# Minibinder mutants against beta-galactosidase subunit beta

The target was beta-galactosidase subunit beta: MIFDDLKNITFYKGIHPNLDQAIDFLYEHRKDSFELGRYDIDGDKVFLVVQENTLNKEESNRFEHHKRYADLHLLVEGHEFSRYGSRVTGEALAFDEASDIGFVHCQESYPLHLGYHNFAIFFPGEPHQPNGYAGQEEVVRKQLVKILID

The starting minibinder was: GKRFAKAFRARDGIAFTVRLHNLGESVHVVAQLLPRSEVGRPDARPRNLIDHNVPRRYVDWFERLVVRLARHFGVSESDVAELRRAFAAMR

In silico complex, binder last:
Amino acid sequence: MIFDDLKNITFYKGIHPNLDQAIDFLYEHRKDSFELGRYDIDGDKVFLVVQENTLNKEESNRFEHHKRYADLHLLVEGHEFSRYGSRVTGEALAFDEASDIGFVHCQESYPLHLGYHNFAIFFPGEPHQPNGYAGQEEVVRKQLVKILID
Amino acid sequence: GKRFAKAFRARDGIAFTVRLHNLGESVHVVAQLLPRSEVGRPDARPRNLIDHNVPRRYVDWFERLVVRLARHFGVSESDVAELRRAFAAMR
Repeated sequence: MIFDDLKNITFYKGIHPNLDQAIDFLYEHRKDSFELGRYDIDGDKVFLVVQENTLNKEESNRFEHHKRYADLHLLVEGHEFSRYGSRVTGEALAFDEASDIGFVHCQESYPLHLGYHNFAIFFPGEPHQPNGYAGQEEVVRKQLVKILID
Repeated sequence: GKRFAKAFRARDGIAFTVRLHNLGESVHVVAQLLPRSEVGRPDARPRNLIDHNVPRRYVDWFERLVVRLARHFGVSESDVAELRRAFAAMR
């Protein structure tokens, strides 16, 4: 997991060429707006999804994870808690290979408060729970970049 | 494996906290910001910047990243030298 102010995003270049492409795109377009939908930055290797999400007001111990893609989360409207999970317990729930998503239960977690011109990156294998109600908006607008890490 | 944990003095009453843990094929790297008044408190609420199991091939890059962040937050060069030694001990 990486979590920082958007103004610092270029500090995180050099880890993976697909991540570098995502960082360059977001930095270049940091003052731009996008309509809802999918935008290919580099085909299926790097793509942006612009979403409107209803926030969850109830706590859950279920955390999503990915095997192939890292997620970069950037809120363009509103505020959310996105929780980073650790200490996976019990058996993993069924994994959807087509969507590259599965769920695990985490014994420990901490919140990341998004919506303050900041971003979070979750790498493959890292449990996370986005879209948590943060006491303000019920709906947020998010730029989600999917980044293939092989 | 080998471990390191220290809260470095930074600018503006902040601590730049680093934890390293050698896991064999990776190094667990944690970097955080914390008000100095909260260092060592059980109710501390650090701001996590990095929390990742860094693969061996990327450890040098993550050292440079953490050092760049430390300098950005005003960690002294003597403390940066200690941080670099801590990364060297993870190799």

All structures and binding outcomes here were computed by a structure prediction model, and none was measured experimentally.

## The strand pairing and the neighbouring helix

The first mutant carried L49M. In the binder's fourth strand, Leu49 made a backbone hydrogen bond with target Phe3 and rested against target Asp4. The change was predicted to be very harmful. Met49 kept the backbone bond but left Asp4, the binder shifted, and its Asp51 lost a hydrogen bond to target Tyr110. The longer, more flexible side chain may have seated the strand less well. The starting design remained the template, the best design so far and the basis for the next mutant.

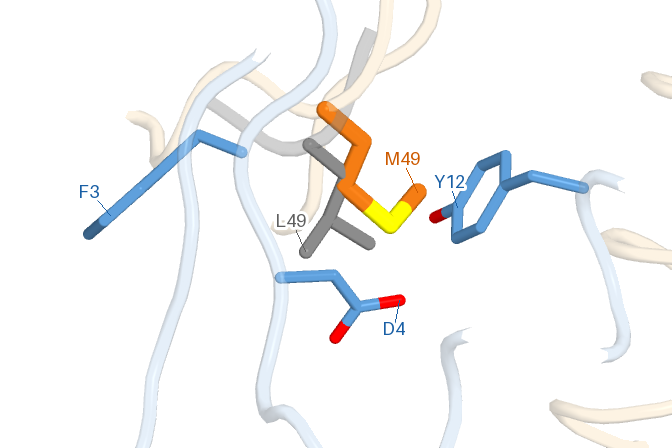
L49M is shown with the old side chain in gray, the new one in orange, and target Phe3, Asp4 and Tyr12 in blue. These views use one predicted model apiece and draw its polar contacts as dashes; the text goes by what most predictions agree on, which may be fewer bonds.

L65I altered the binder's first helix, where Leu65 lay against target Tyr12. This was predicted to be helpful, and the mutant became the template. Ile65 still touched Tyr12 and also reached target Ile15. Isoleucine is the same size as leucine but branches closer to the backbone, a shape that probably fitted this hydrophobic patch better.

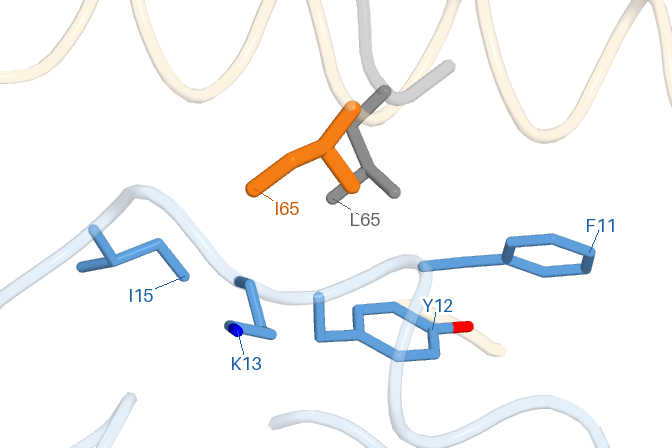
L65I is shown with target Phe11, Tyr12, Lys13 and Ile15.

On the strand, R47Y replaced an arginine that formed salt bridges with target Asp4 and Asp5. It was predicted to be harmless but no gain, so the template stayed. Tyr47 gave up the salt bridges and leaned on target Phe3, suggesting that aromatic packing could roughly make up for the charge pairing.

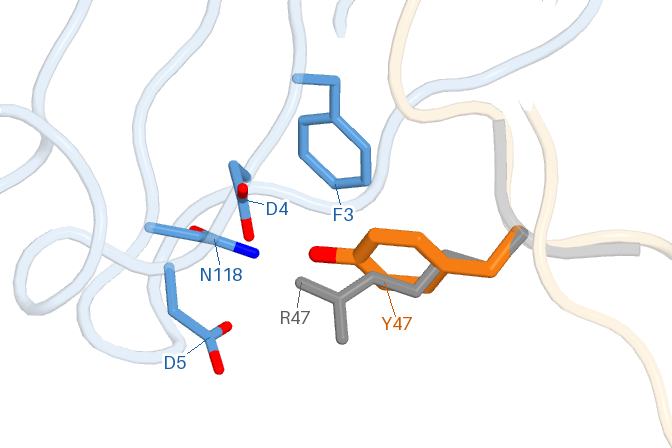
R47Y appears beside target Phe3, Asp4, Asp5 and Asn118.

The next mutant combined N48V with I65L. The strand's Asn48 had touched target Tyr110, and Ile65 had spanned target Tyr12 and Ile15. The pair was predicted to be harmful and was dropped. Val48 still met Tyr110, but the binder moved and Leu65 lay against target Phe123 instead. Undoing the earlier gain at position 65 could account for this, leaving the valine's own effect unknown.

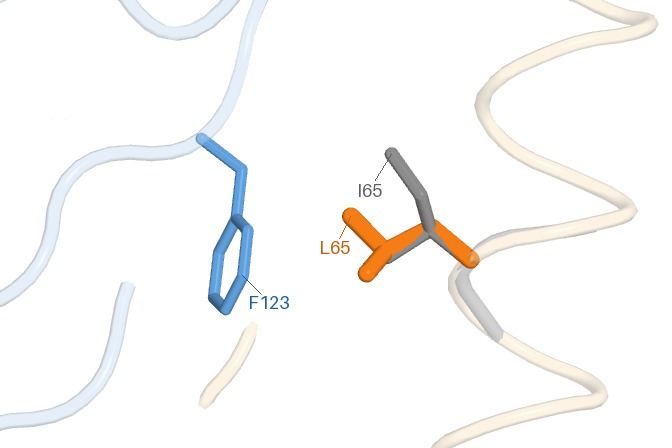
I65L is shown near target Phe123, with the old binder laid onto the new pose.

## Around target Tyr84, Phe123 and Tyr12

H52R changed a strand histidine that touched target Phe123 and hydrogen-bonded to target Glu126. The prediction was that it would be very harmful. Arg52 kept the Phe123 contact but did not pair with Glu126 despite its positive charge, while binder His72 gained a hydrogen bond to target Asn8. Arginine may simply have been too long for this site.

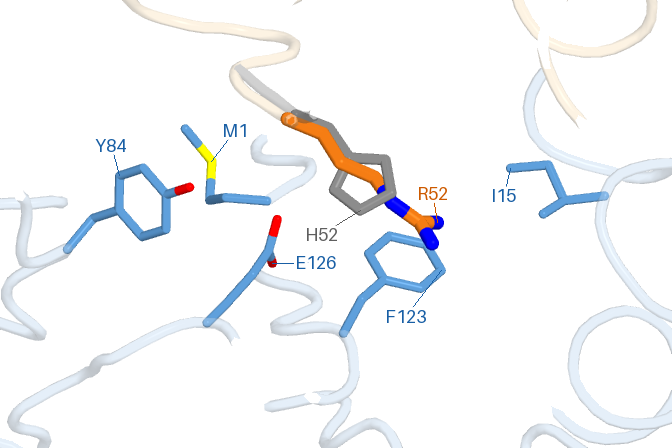
H52R is shown among target Met1, Ile15, Tyr84, Phe123 and Glu126.

D51L replaced a strand aspartate that paired backbone to backbone with target Met1. Asp51 also lay against target Tyr84, made a backbone hydrogen bond to it, and hydrogen-bonded to target Tyr110. Leucine here was predicted to be severely harmful. It only grazed Met1 and Tyr84, and the hydrogen bonds were gone. Elsewhere, binder Leu49 replaced Asn48 against Tyr110, binder Trp61 reached target His16, and binder Leu69 left target Tyr12. The small polar aspartate probably held the strand in place in a way that leucine could not.

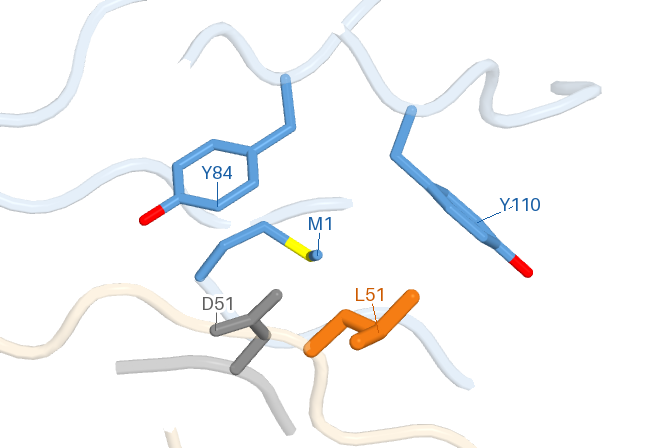
D51L is shown with target Met1, Tyr84 and Tyr110.

I65W put tryptophan where the helix's isoleucine touched target Tyr12 and Ile15. It was predicted to be highly harmful. The binder could no longer be placed reliably on the target, so there were no new contacts to interpret. The large indole ring likely did not fit between the helix and the target.

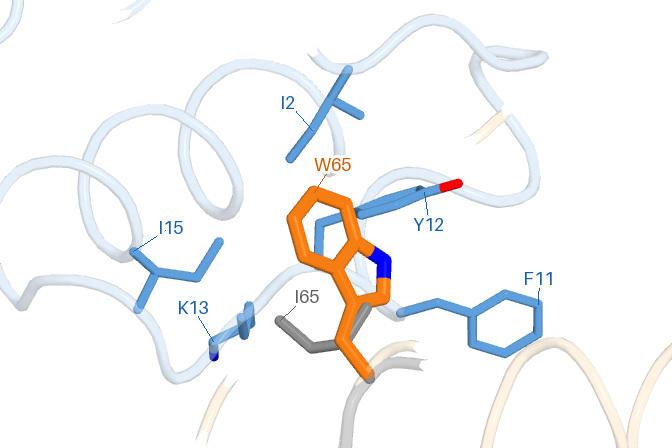
I65W is laid onto the earlier design's pose, near target Ile2, Phe11, Tyr12, Lys13 and Ile15.

R47Y and H52A were then made together. Arg47 had paired with target Asp4 and Asp5, and His52 had contacted target Phe123 and Glu126. Predicted to be helpful, both changes joined Ile65 in the template. Tyr47 only brushed target Phe3 and Asp4, and Ala52 made little contact with target Met1, Tyr84 and Glu126, but the helix's Phe62 now reached Phe123. Since R47Y alone had been neutral, H52A was the likelier source of the gain, perhaps because a small side chain let the helix settle closer. The hydrogen bond to Glu126 appeared dispensable.

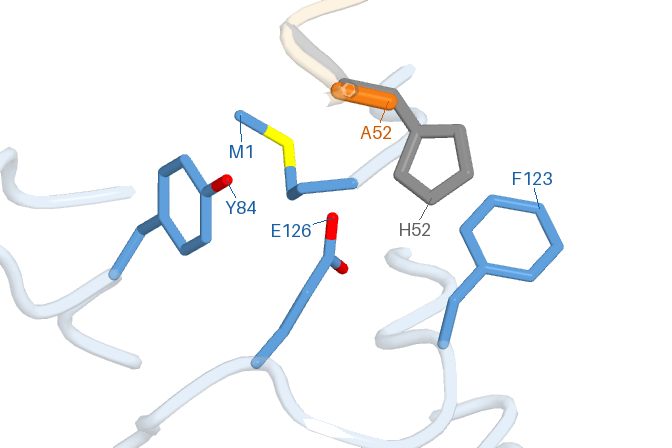
H52A appears with target Met1, Tyr84, Phe123 and Glu126.

## The target's N-terminal strand and helix

R68M altered a helix arginine that lay against target Phe11 and hydrogen-bonded to the backbone of target Phe11 and Lys13. This change was predicted to be very harmful, and the model found no dependable arrangement for the complex. Methionine can pack much like arginine's stem but cannot donate hydrogen bonds from its side chain, so those bonds probably helped anchor the helix.

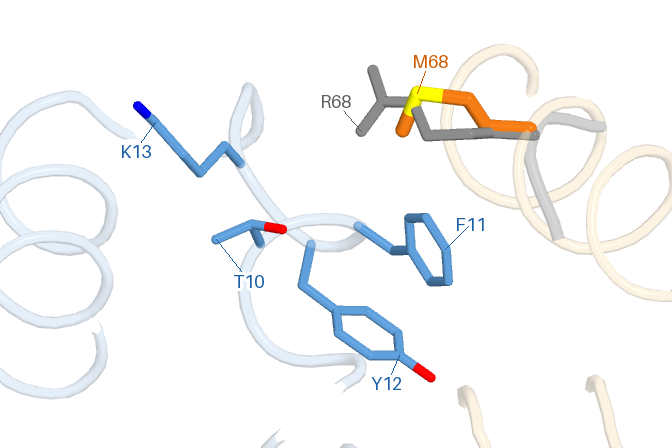
R68M is laid onto the earlier design's pose, beside target Thr10, Phe11, Tyr12 and Lys13.

Another mutant paired A52M with I65M. Ala52 had lightly touched target Met1, Tyr84 and Glu126, while Ile65 sat on target Tyr12 and Ile15. Together the changes were predicted to be strongly harmful. Met52 contacted target Phe123, which binder Phe62 no longer reached, and Met65 touched target Phe11 and Tyr12 but not Ile15. The contacts that had accompanied both earlier gains were thus lost, though the damage could not be assigned to either change alone.

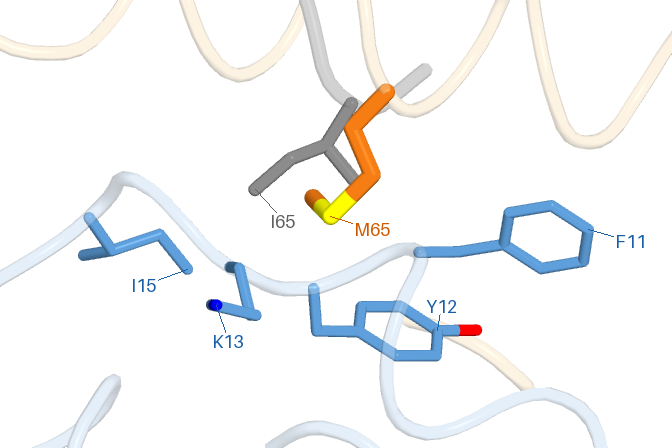
I65M is shown with target Phe11, Tyr12, Lys13 and Ile15.

N48T changed a strand asparagine that, in this template, touched target Asp4 and hydrogen-bonded to target Tyr12. Threonine was predicted to be harmless, with no advantage, and was not kept. It only skimmed target Met1, Phe3 and Tyr110, which suggested that the asparagine's contacts contributed little.

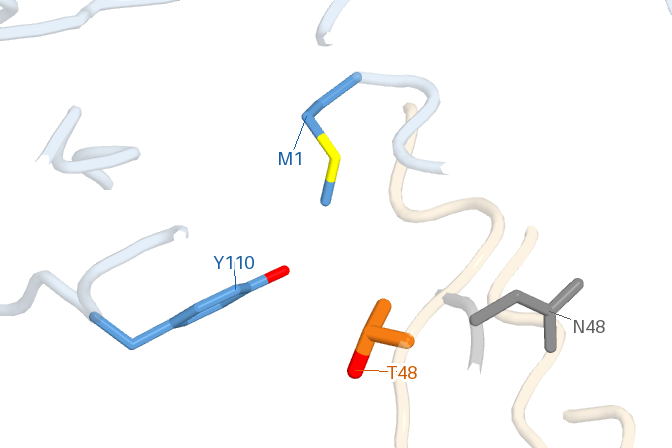
N48T is shown near target Met1 and Tyr110, with the old binder laid onto the new pose.

D51G removed the side chain of Asp51, which here made backbone hydrogen bonds with target Met1 and Tyr84 and rested on the latter. Glycine was predicted to be very harmful, and the binder's position became uncertain. Although glycine can still form backbone bonds, it offers no side-chain packing and tends to loosen strands. Taken with D51L, this pointed to a need for aspartate's particular shape and polarity.

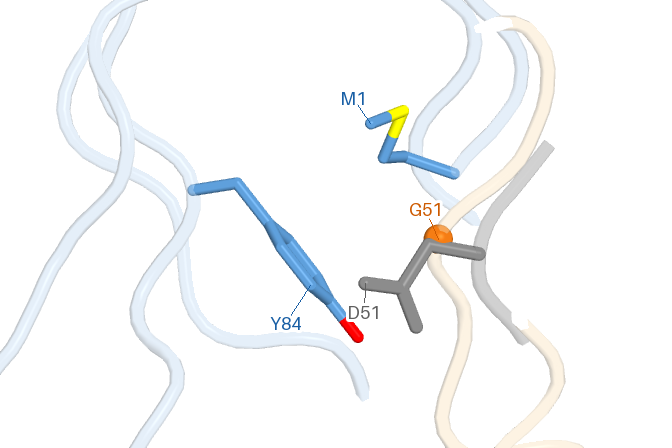
D51G appears beside target Met1 and Tyr84.

N48V and I65L were combined again on the current template, where Asn48 contacted target Asp4 and Tyr12, and Ile65 contacted target Tyr12 and Ile15. This time the pair was predicted to be very harmful. Val48 met target Tyr110, and Leu65 moved to target Ile2 and Phe123. Binder Ile50 also lost Tyr12, and binder Leu69 lost target Phe11. Poorer packing on the target's helix was a plausible cause, but the two changes were not separated.

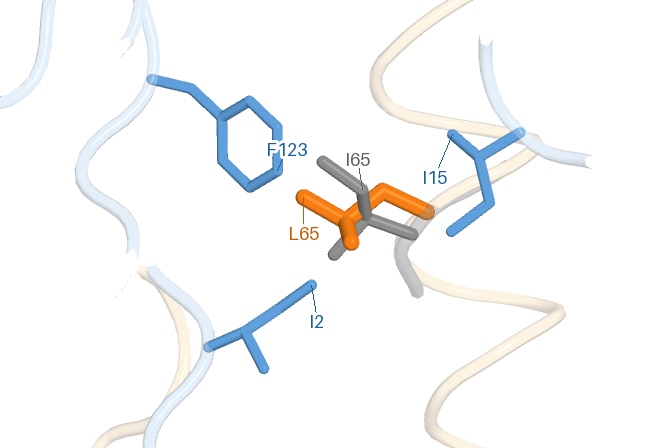
I65L is shown with target Ile2, Ile15 and Phe123, with the old binder laid onto the new pose.

## The target's Gly14 loop and acidic edge

W61A replaced a helix tryptophan that covered Gly14 and Ile15 in a target loop. The change was predicted to be helpful and was carried into the template. Ala61 touched only Ile15. The contacts did not explain the gain, although the bulky ring may have crowded the loop, and alanine generally favors helices.

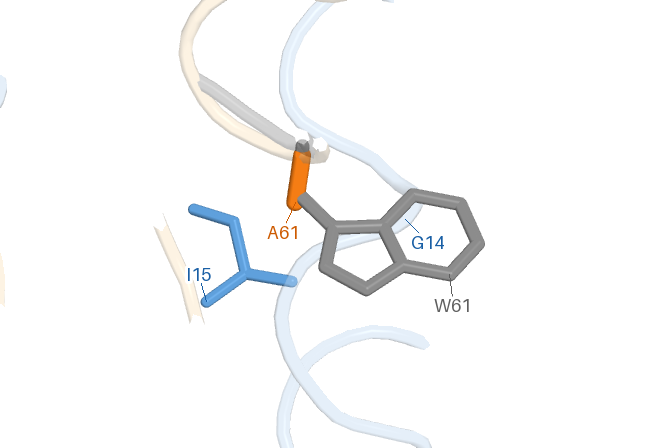
W61A is shown against target Gly14 and Ile15.

A61N then changed that alanine, whose sole partner was target Ile15. It was predicted to be harmless, about level with the template, which kept alanine. Asn61 touched target Gly14 and Ile15 and hydrogen-bonded to the Gly14 backbone. The site seemed to accept a modest polar side chain, with the new bond perhaps only repaying the cost of shedding water.

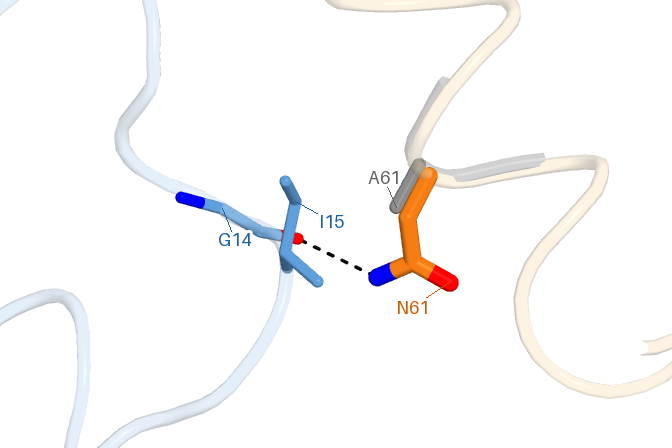
A61N is shown against target Gly14 and Ile15.

Y47R was paired with R91Q. Tyr47 had rested on target Phe3, whereas Arg91, in a loop at the binder's C terminus, had no lasting contact with the target. The combination was predicted to be harmless but no better, and the template stood. Arg47 regained the salt bridges with target Asp4 and Asp5, binder Asn48 gained a hydrogen bond to target Tyr110, and Gln91 found no steady partner. Charge pairing and aromatic packing again looked interchangeable at position 47.

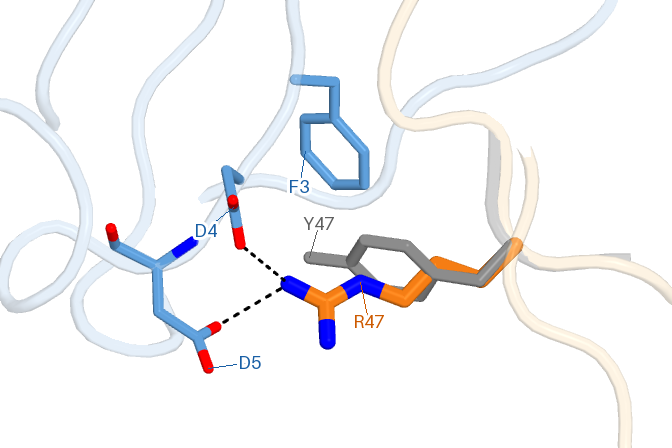
Y47R appears with target Phe3, Asp4 and Asp5.

## The whole interface

The best design carried R47Y, H52A, W61A and L65I, and was predicted to be far better than the start: GKRFAKAFRARDGIAFTVRLHNLGESVHVVAQLLPRSEVGRPDARPYNLIDANVPRRYVDAFERIVVRLARHFGVSESDVAELRRAFAAMR

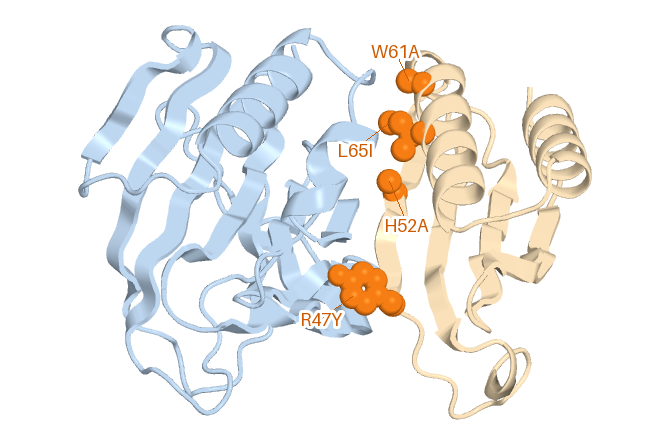
The final complex is shown with the target in pale blue, the binder in pale orange, and the side chains that differ from the start as orange spheres.

The confidently modelled interface had two parts. The binder's strand paired through Leu49 and Asp51 with target Phe3 and Met1, while its Ile50 lay on target Tyr12. The binder's helix covered target Phe11, Tyr12, Ile15 and Phe123 using Tyr58, Ala61, Phe62, Ile65, Leu69 and His72, with Arg68 bonded to the target's backbone.

The predictions favored keeping binder Leu49, the polar Asp51 against target Tyr84 and Tyr110, and the hydrogen-bonding Arg68. They preferred a compact, branched isoleucine at 65 and small side chains at 52 and 61, with asparagine also acceptable at 61. Position 47 took tyrosine or arginine, and 48 took asparagine or threonine. They disfavored methionine at 49 or 68, leucine or glycine at 51, long side chains at 52, and tryptophan at 61 or 65.